# Fitting a helical minibinder to a DUF2384 domain

How can a small protein grip a surface where exposed hydrocarbon lies right beside charged side chains? It has to cover the greasy parts closely while leaving the charges with either water or a partner. That is the problem posed by this site on a DUF2384 domain-containing protein from Variovorax.

Target sequence: MNKDAVVDPLDQRFNALLCGYRPTGGLARDSEIAARVAARNPGGFAWLARRIAHRELLFFTWREVLWFPVFQFERSDMSQRRGVACVVAELAGWTEDWERADWFLRPQRELGHRAPIALIDSQPQRIVEVARMERYLHNV

Starting binder, 76 residues: NTEEEVEQIMAIVRSLFKLFKEMNGGDGVADADKFEKKLEKAAENAKNPEEFETELEDILEEFIDFFDEDDDDEDQ

The two are predicted to dock like this:
Amino acid sequence: MNKDAVVDPLDQRFNALLCGYRPTGGLARDSEIAARVAARNPGGFAWLARRIAHRELLFFTWREVLWFPVFQFERSDMSQRRGVACVVAELAGWTEDWERADWFLRPQRELGHRAPIALIDSQPQRIVEVARMERYLHNV
Amino acid sequence: NTEEEVEQIMAIVRSLFKLFKEMNGGDGVADADKFEKKLEKAAENAKNPEEFETELEDILEEFIDFFDEDDDDEDQ
């Protein structure tokens, strides 16, 4: 049994996201992402910081660390995949960061009970349309 | 709501200041402290959450622009 006992609900959410993203490359902390971006692109920290500030990347904050699902980045240059950028743009105005990270893992009836992350590479436009519909229905 | 937006922006700001210090070591601490003091003054002086949110965004943009000055690929 846990001797220090009270499980922080955010620790449970973090562990769930960590497990959920593991099959697609996992989560990376901010300093790891910053180092990879800087190694590939001059001015990479400024680029990263701007996109974080404008909520254009997929990330969430846990214990003052920004955590990034790795699947969103192209390995070659660390650019964000366009399909992910589009979904984040649809969600960011009305969702919290943890909700956006969970959204990609959550099975959707409109996707045959598959999670958006399973289809984002093969059917990115379909995933963007699901996010767009959710935004629309939230605002009605 | 505005209060939730302020909390989200504050979390981002704190994380970016911490990241900046981690990436730049001791030199970065002094620069980050300058912006942290601006943040404290904004919190003290803001009259409502909407004004504070605006000031937070301005401080964050100034912080990011401070970095960009070392990357001299702008105007010719």

The binder presents helices 1 and 3 to a nonpolar patch around the target's Phe45, Ala49, Ile52 and Ala53, bordered by Asp30, Arg50 and Arg55. All structures and substitution effects here are computed, not measured. Each candidate is built from, and compared with, the best design so far, called the incumbent.

## Lys18Arg and Asp71Val

Q: What happens with Lys18Arg in helix 1 and Asp71Val in helix 3?

A: The pair is expected to enhance affinity, and this candidate becomes the incumbent. Lys18 sat near the target's like-charged Arg29, whereas Arg18 forms a salt bridge with Asp30 and a hydrogen bond to the Glu64 backbone. Asp71 only grazed the target's Pro42 and Gly43, and Val71 makes no lasting contact. Arginine's broad guanidinium group is the likelier contributor, though neither substitution is tested alone.

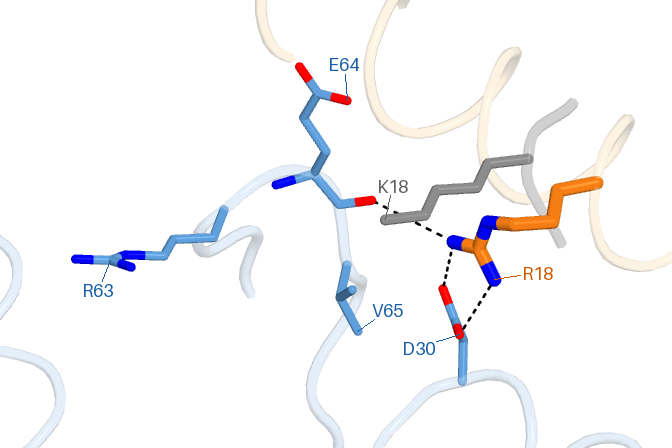
Lys18Arg near the target's Asp30, Arg63, Glu64 and Val65, with the old side chain gray, the new one orange and target residues blue. Only one of the repeated predictions is pictured each time, with dashes for its possible hydrogen bonds; the description keeps to bonds found in a majority of the models.

## Leu16Glu and Glu61Leu

Q: How does the binder fare with Leu16Glu in helix 1 and Glu61Leu in helix 3?

A: Predicted affinity drops sharply, so the incumbent stays. Leu16 lay against the target's Ala49 and Ile52, and Glu61 hydrogen-bonded to His54, but the candidate has no reliable placement. Burying a carboxylate in that patch could be costly, as could losing the hydrogen bond.

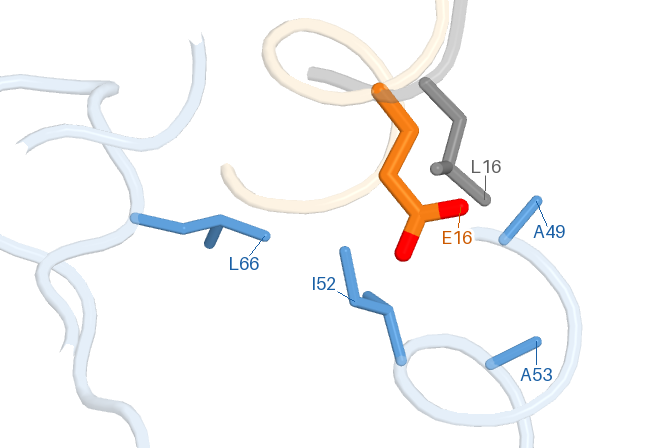
Leu16Glu, overlaid on the earlier pose, beside the target's Ala49, Ile52, Ala53 and Leu66.

## Leu16Phe and Glu61Leu

Q: What if Leu16Phe accompanies Glu61Leu instead?

A: This too is expected to reduce affinity greatly, and it is dropped. Again no dependable pose emerges. The target's Ala49 and Ile52 may suit leucine better than either a charge or a ring, but both candidates share Glu61Leu, which could itself be responsible.

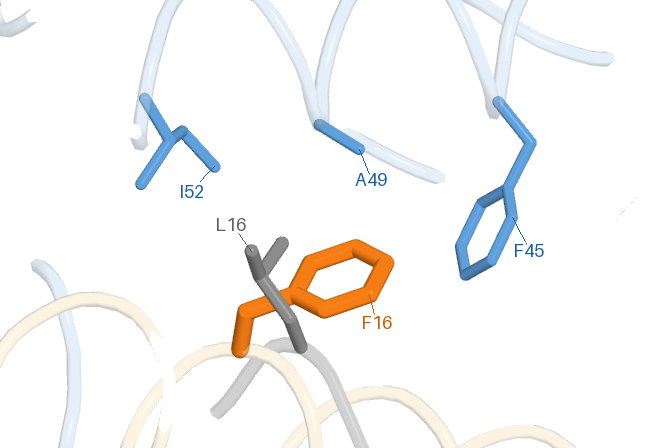
Leu16Phe beside the target's Phe45, Ala49 and Ile52.

## Asp68Glu

Q: What does Asp68Glu do in helix 3?

A: Expected affinity is essentially unchanged, and Asp68 stays. Glutamate keeps the salt bridge to the target's Arg50 and also reaches Ala46. Either acid apparently serves here.

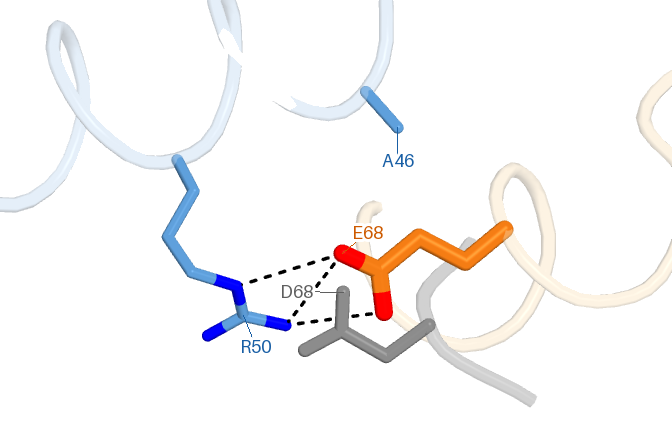
Asp68Glu with the target's Ala46 and Arg50.

## Phe20Leu and Ile64Leu

Q: What comes of Phe20Leu in helix 1 with Ile64Leu in helix 3?

A: Affinity is predicted to rise, and both substitutions enter the incumbent. Where Ile64 rested on the target's Arg50, Leu64 spans Ala49, Arg50 and Ala53. Leu20 only brushes the target's Phe45, which Phe20 lay against, but the binder's Phe63 now meets that ring. Leucine branches farther from the backbone than isoleucine and may fit this surface better, although the credit belongs to the pair.

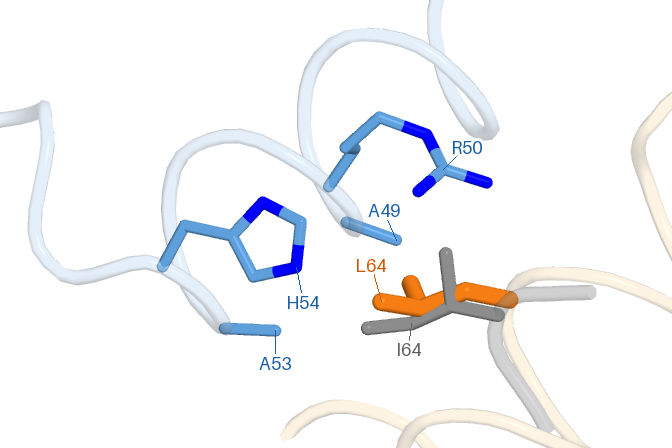
Ile64Leu with the target's Ala49, Arg50, Ala53 and His54.

## Met23Gln and Asp68Glu

Q: Does it matter if Met23Gln in helix 1 is combined with Asp68Glu?

A: No appreciable change in affinity is expected, so neither is kept. Gln23 touches the target's Phe45 as methionine did. Glu68 retains the salt bridge and leans on Arg50, while the binder's Asp65 loses its own bridge to that arginine.

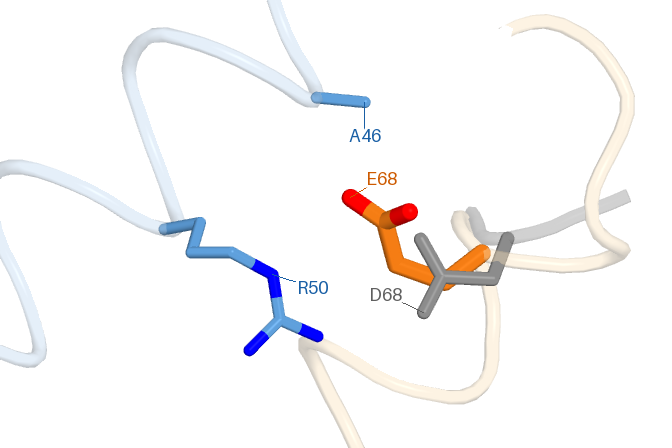
Asp68Glu alongside the target's Ala46 and Arg50.

## Ile12Val and Glu22Arg

Q: What follows from Ile12Val and Glu22Arg, both in helix 1?

A: A large reduction in affinity is predicted, and the incumbent stands. Val12 keeps isoleucine's contacts with the target's Ile52 and Phe59 but no longer reaches Arg55. Glu22 skimmed Ser31, whereas Arg22 pairs with Asp30. The binder shifts, separating its Glu5 from Arg55 and its Ala11 from Thr61. A new salt bridge is thus no guarantee of improvement, though either substitution could drive the shift.

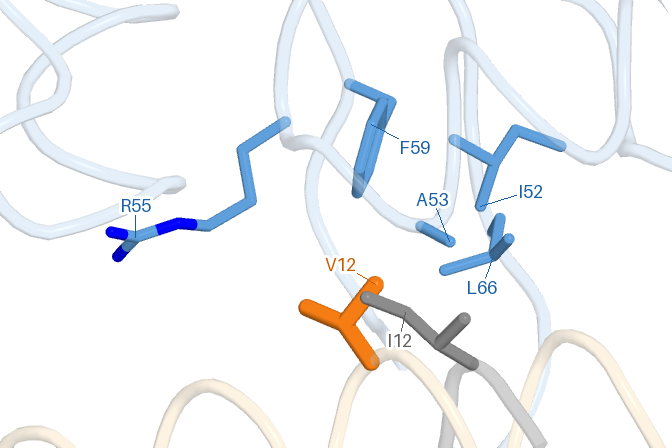
Ile12Val among the target's Ile52, Ala53, Arg55, Phe59 and Leu66.

## Leu19Phe and Asp65Glu

Q: How do Leu19Phe in helix 1 and Asp65Glu in helix 3 perform?

A: Together they are expected to reduce affinity severely and are discarded. Leu19 nestled among the target's Asp30, Ser31, Ala34 and Phe45, and Asp65 paired with Arg50; now the binder finds no convincing position. Since glutamate preserves the charge, crowding by the ring is the more natural suspect.

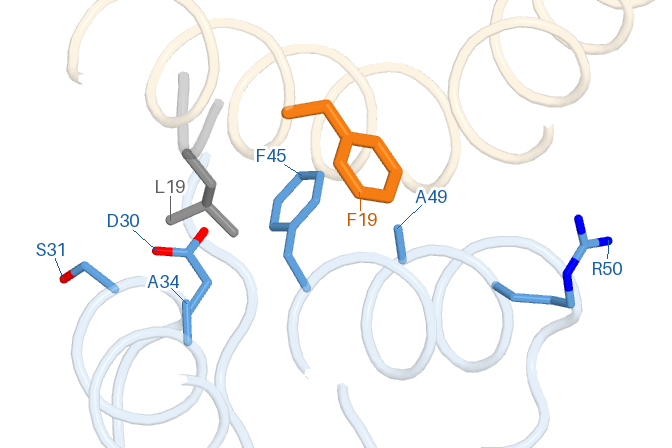
Leu19Phe, overlaid on the earlier pose, near the target's Asp30, Ser31, Ala34, Phe45, Ala49 and Arg50.

## Leu60Ile

Q: What is the effect of Leu60Ile in helix 3?

A: It is expected to reduce affinity, so leucine remains. Leu60 sat against the target's Ala53, which isoleucine hardly reaches, and the binder's Asp65 loses its bridge to Arg50. These side chains are isomers, so shape probably matters more here than greasiness.

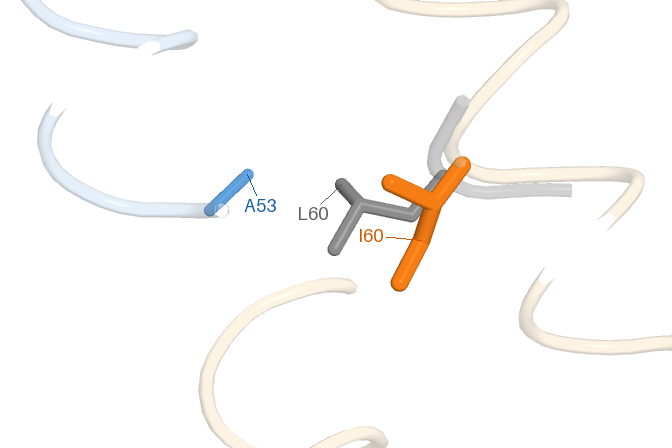
Leu60Ile opposite the target's Ala53.

## Asp65Tyr

Q: And Asp65Tyr, also in helix 3?

A: Predicted affinity holds about level, and the incumbent is retained. Tyrosine gives up the salt bridge to the target's Arg50 and finds no stable contact in return. That bridge appears dispensable, perhaps because other binder acids lie nearby.

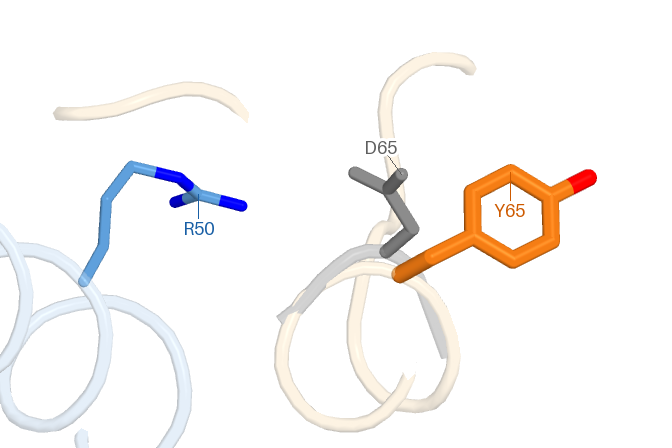
Asp65Tyr with the target's Arg50.

## Gln8Met

Q: What does Gln8Met bring to helix 1?

A: It should leave predicted affinity much the same, and is not adopted. Methionine lies against the target's Asp97 just as glutamine did, so a more nonpolar side chain seems to gain little. The binder's Asp65 again parts from Arg50.

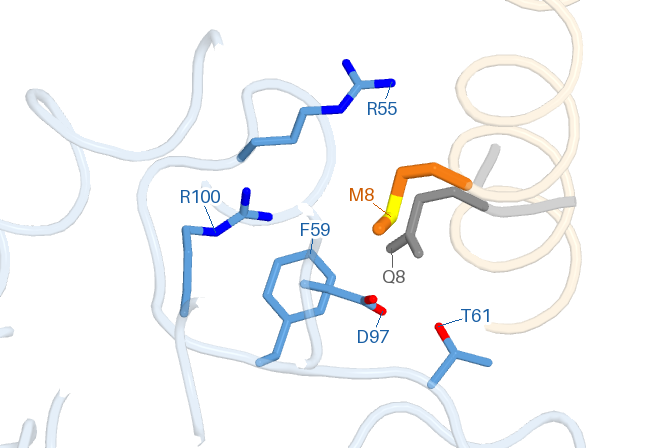
Gln8Met near the target's Arg55, Phe59, Thr61, Asp97 and Arg100.

## Asp65Gly

Q: How does Asp65Gly compare with the incumbent?

A: Expected affinity falls steeply, and Asp65 stays. The bridge to the target's Arg50 disappears, but tyrosine lost it without penalty. More plausibly, glycine's flexibility unsettles helix 3 and thereby the wider interface: over in helix 1, Glu5 loses the target's Arg55 and Ala11 loses Thr61.

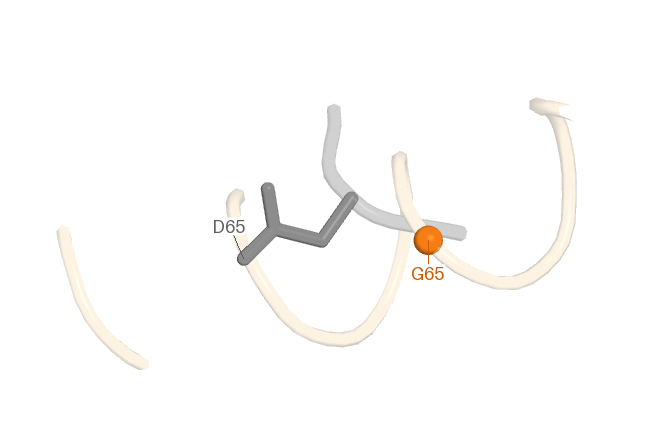
Asp65Gly, with the old binder overlaid on the new pose and no target residue close enough to draw.

## Ile9Trp and Ala11Val

Q: What results from Ile9Trp and Ala11Val in helix 1?

A: The combination is expected to reduce affinity and is set aside. Trp9 lies on the target's Arg55, which isoleucine just grazed, and Val11 adds Glu64 to alanine's contact with Thr61. However, the binder's Glu5 loses Arg55, Ile12 loses Ile52, and Ser15 loses a hydrogen bond to Asp30. Added bulk may displace useful neighbors.

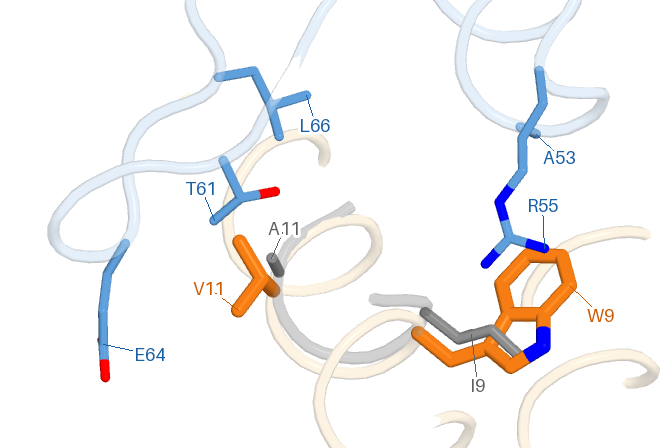
Ala11Val and Ile9Trp near the target's Ala53, Arg55, Thr61, Glu64 and Leu66.

## Leu19Tyr and Leu60Arg

Q: What about Leu19Tyr in helix 1 with Leu60Arg in helix 3?

A: Much weaker binding is predicted, leaving the incumbent in place. No trustworthy pose remains. Tyrosine may overfill leucine's niche by the target's Ala34 and Phe45, while arginine brings charge to a nonpolar contact with Ala53. Either might suffice.

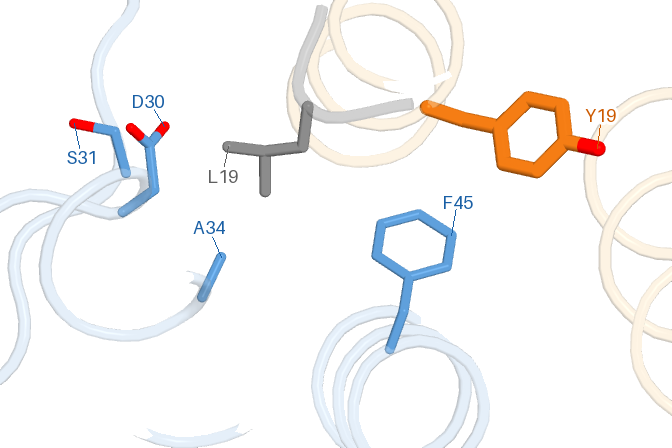
Leu19Tyr, overlaid on the earlier pose, beside the target's Asp30, Ser31, Ala34 and Phe45.

## Glu4Gln and Leu19Phe

Q: What happens when Glu4Gln joins Leu19Phe in helix 1?

A: This candidate is expected to reduce affinity drastically and is not kept. Its placement is uncertain, even though glutamine removes a like charge near the target's Glu96. Every candidate with a ring at position 19 has fared this way, which implicates the ring without isolating it.

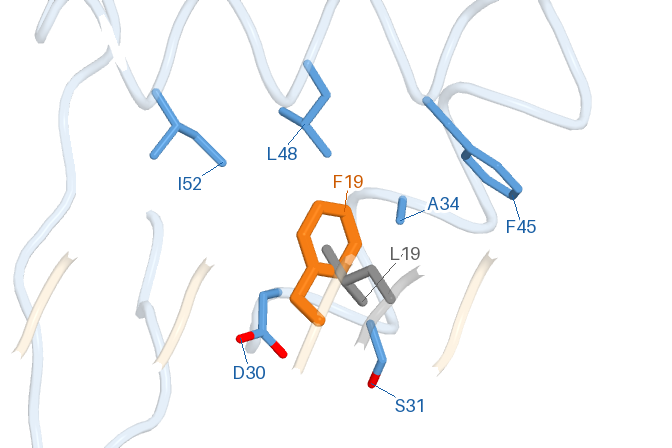
Leu19Phe near the target's Asp30, Ser31, Ala34, Phe45, Leu48 and Ile52.

## Phe67Val

Q: What does Phe67Val do in helix 3?

A: It is expected to enhance affinity and is carried forward. Valine preserves phenylalanine's contacts with the target's Phe45 and Ala46, while the binder's Met23 gains Ala34 and Val71 gains Gly43. The smaller side chain may let the neighboring residues settle closer.

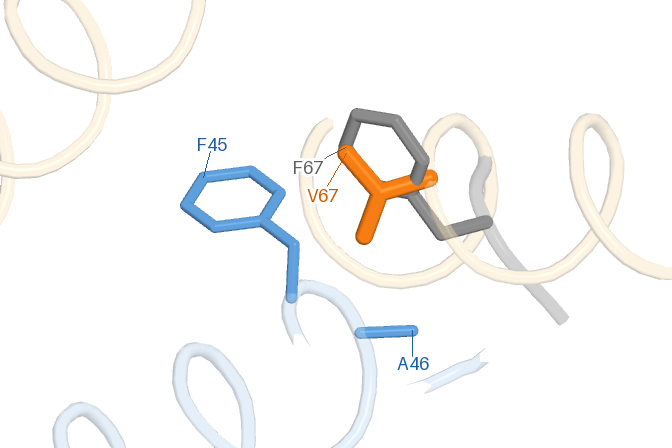
Phe67Val against the target's Phe45 and Ala46.

## What this target wants

The best design overall carries Lys18Arg, Phe20Leu, Ile64Leu, Phe67Val and Asp71Val. Its interface is confidently modelled, and its predicted affinity is far above that of the starting binder.

Final sequence: NTEEEVEQIMAIVRSLFRLLKEMNGGDGVADADKFEKKLEKAAENAKNPEEFETELEDILEEFLDFVDEDVDDEDQ

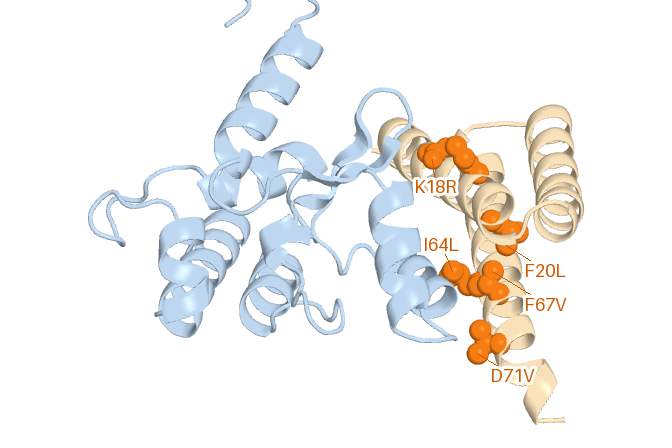
The final complex, with the target pale blue, the binder pale orange and side chains that differ from the start as orange spheres.

The predictions favor a center of moderately sized aliphatic side chains. In helix 1, the binder's Ile12 covers the target's Ile52 and Phe59, Leu16 meets Ala49, and Leu19 fits beside Ala34 and Phe45. In helix 3, Leu60 and Leu64 cover the surface from Ala49 to Ala53, and valine is preferred to phenylalanine at position 67.

Around that center, the favored design pairs opposite charges: the binder's Arg18 with the target's Asp30, Glu5 with Arg55, and Glu61, Asp65 and Asp68 with Arg50. Binder positions 8, 23 and 68 tolerate the alternatives tried, and position 65 can do without its charge.

The clearest things to avoid, by these predictions, are glycine at position 65 and isoleucine at position 60. Paired substitutions also argue, less firmly, against rings at 16 or 19, charges at 16 or 60, leucine at 61, valine at 12 with arginine at 22, and extra bulk at 9 and 11.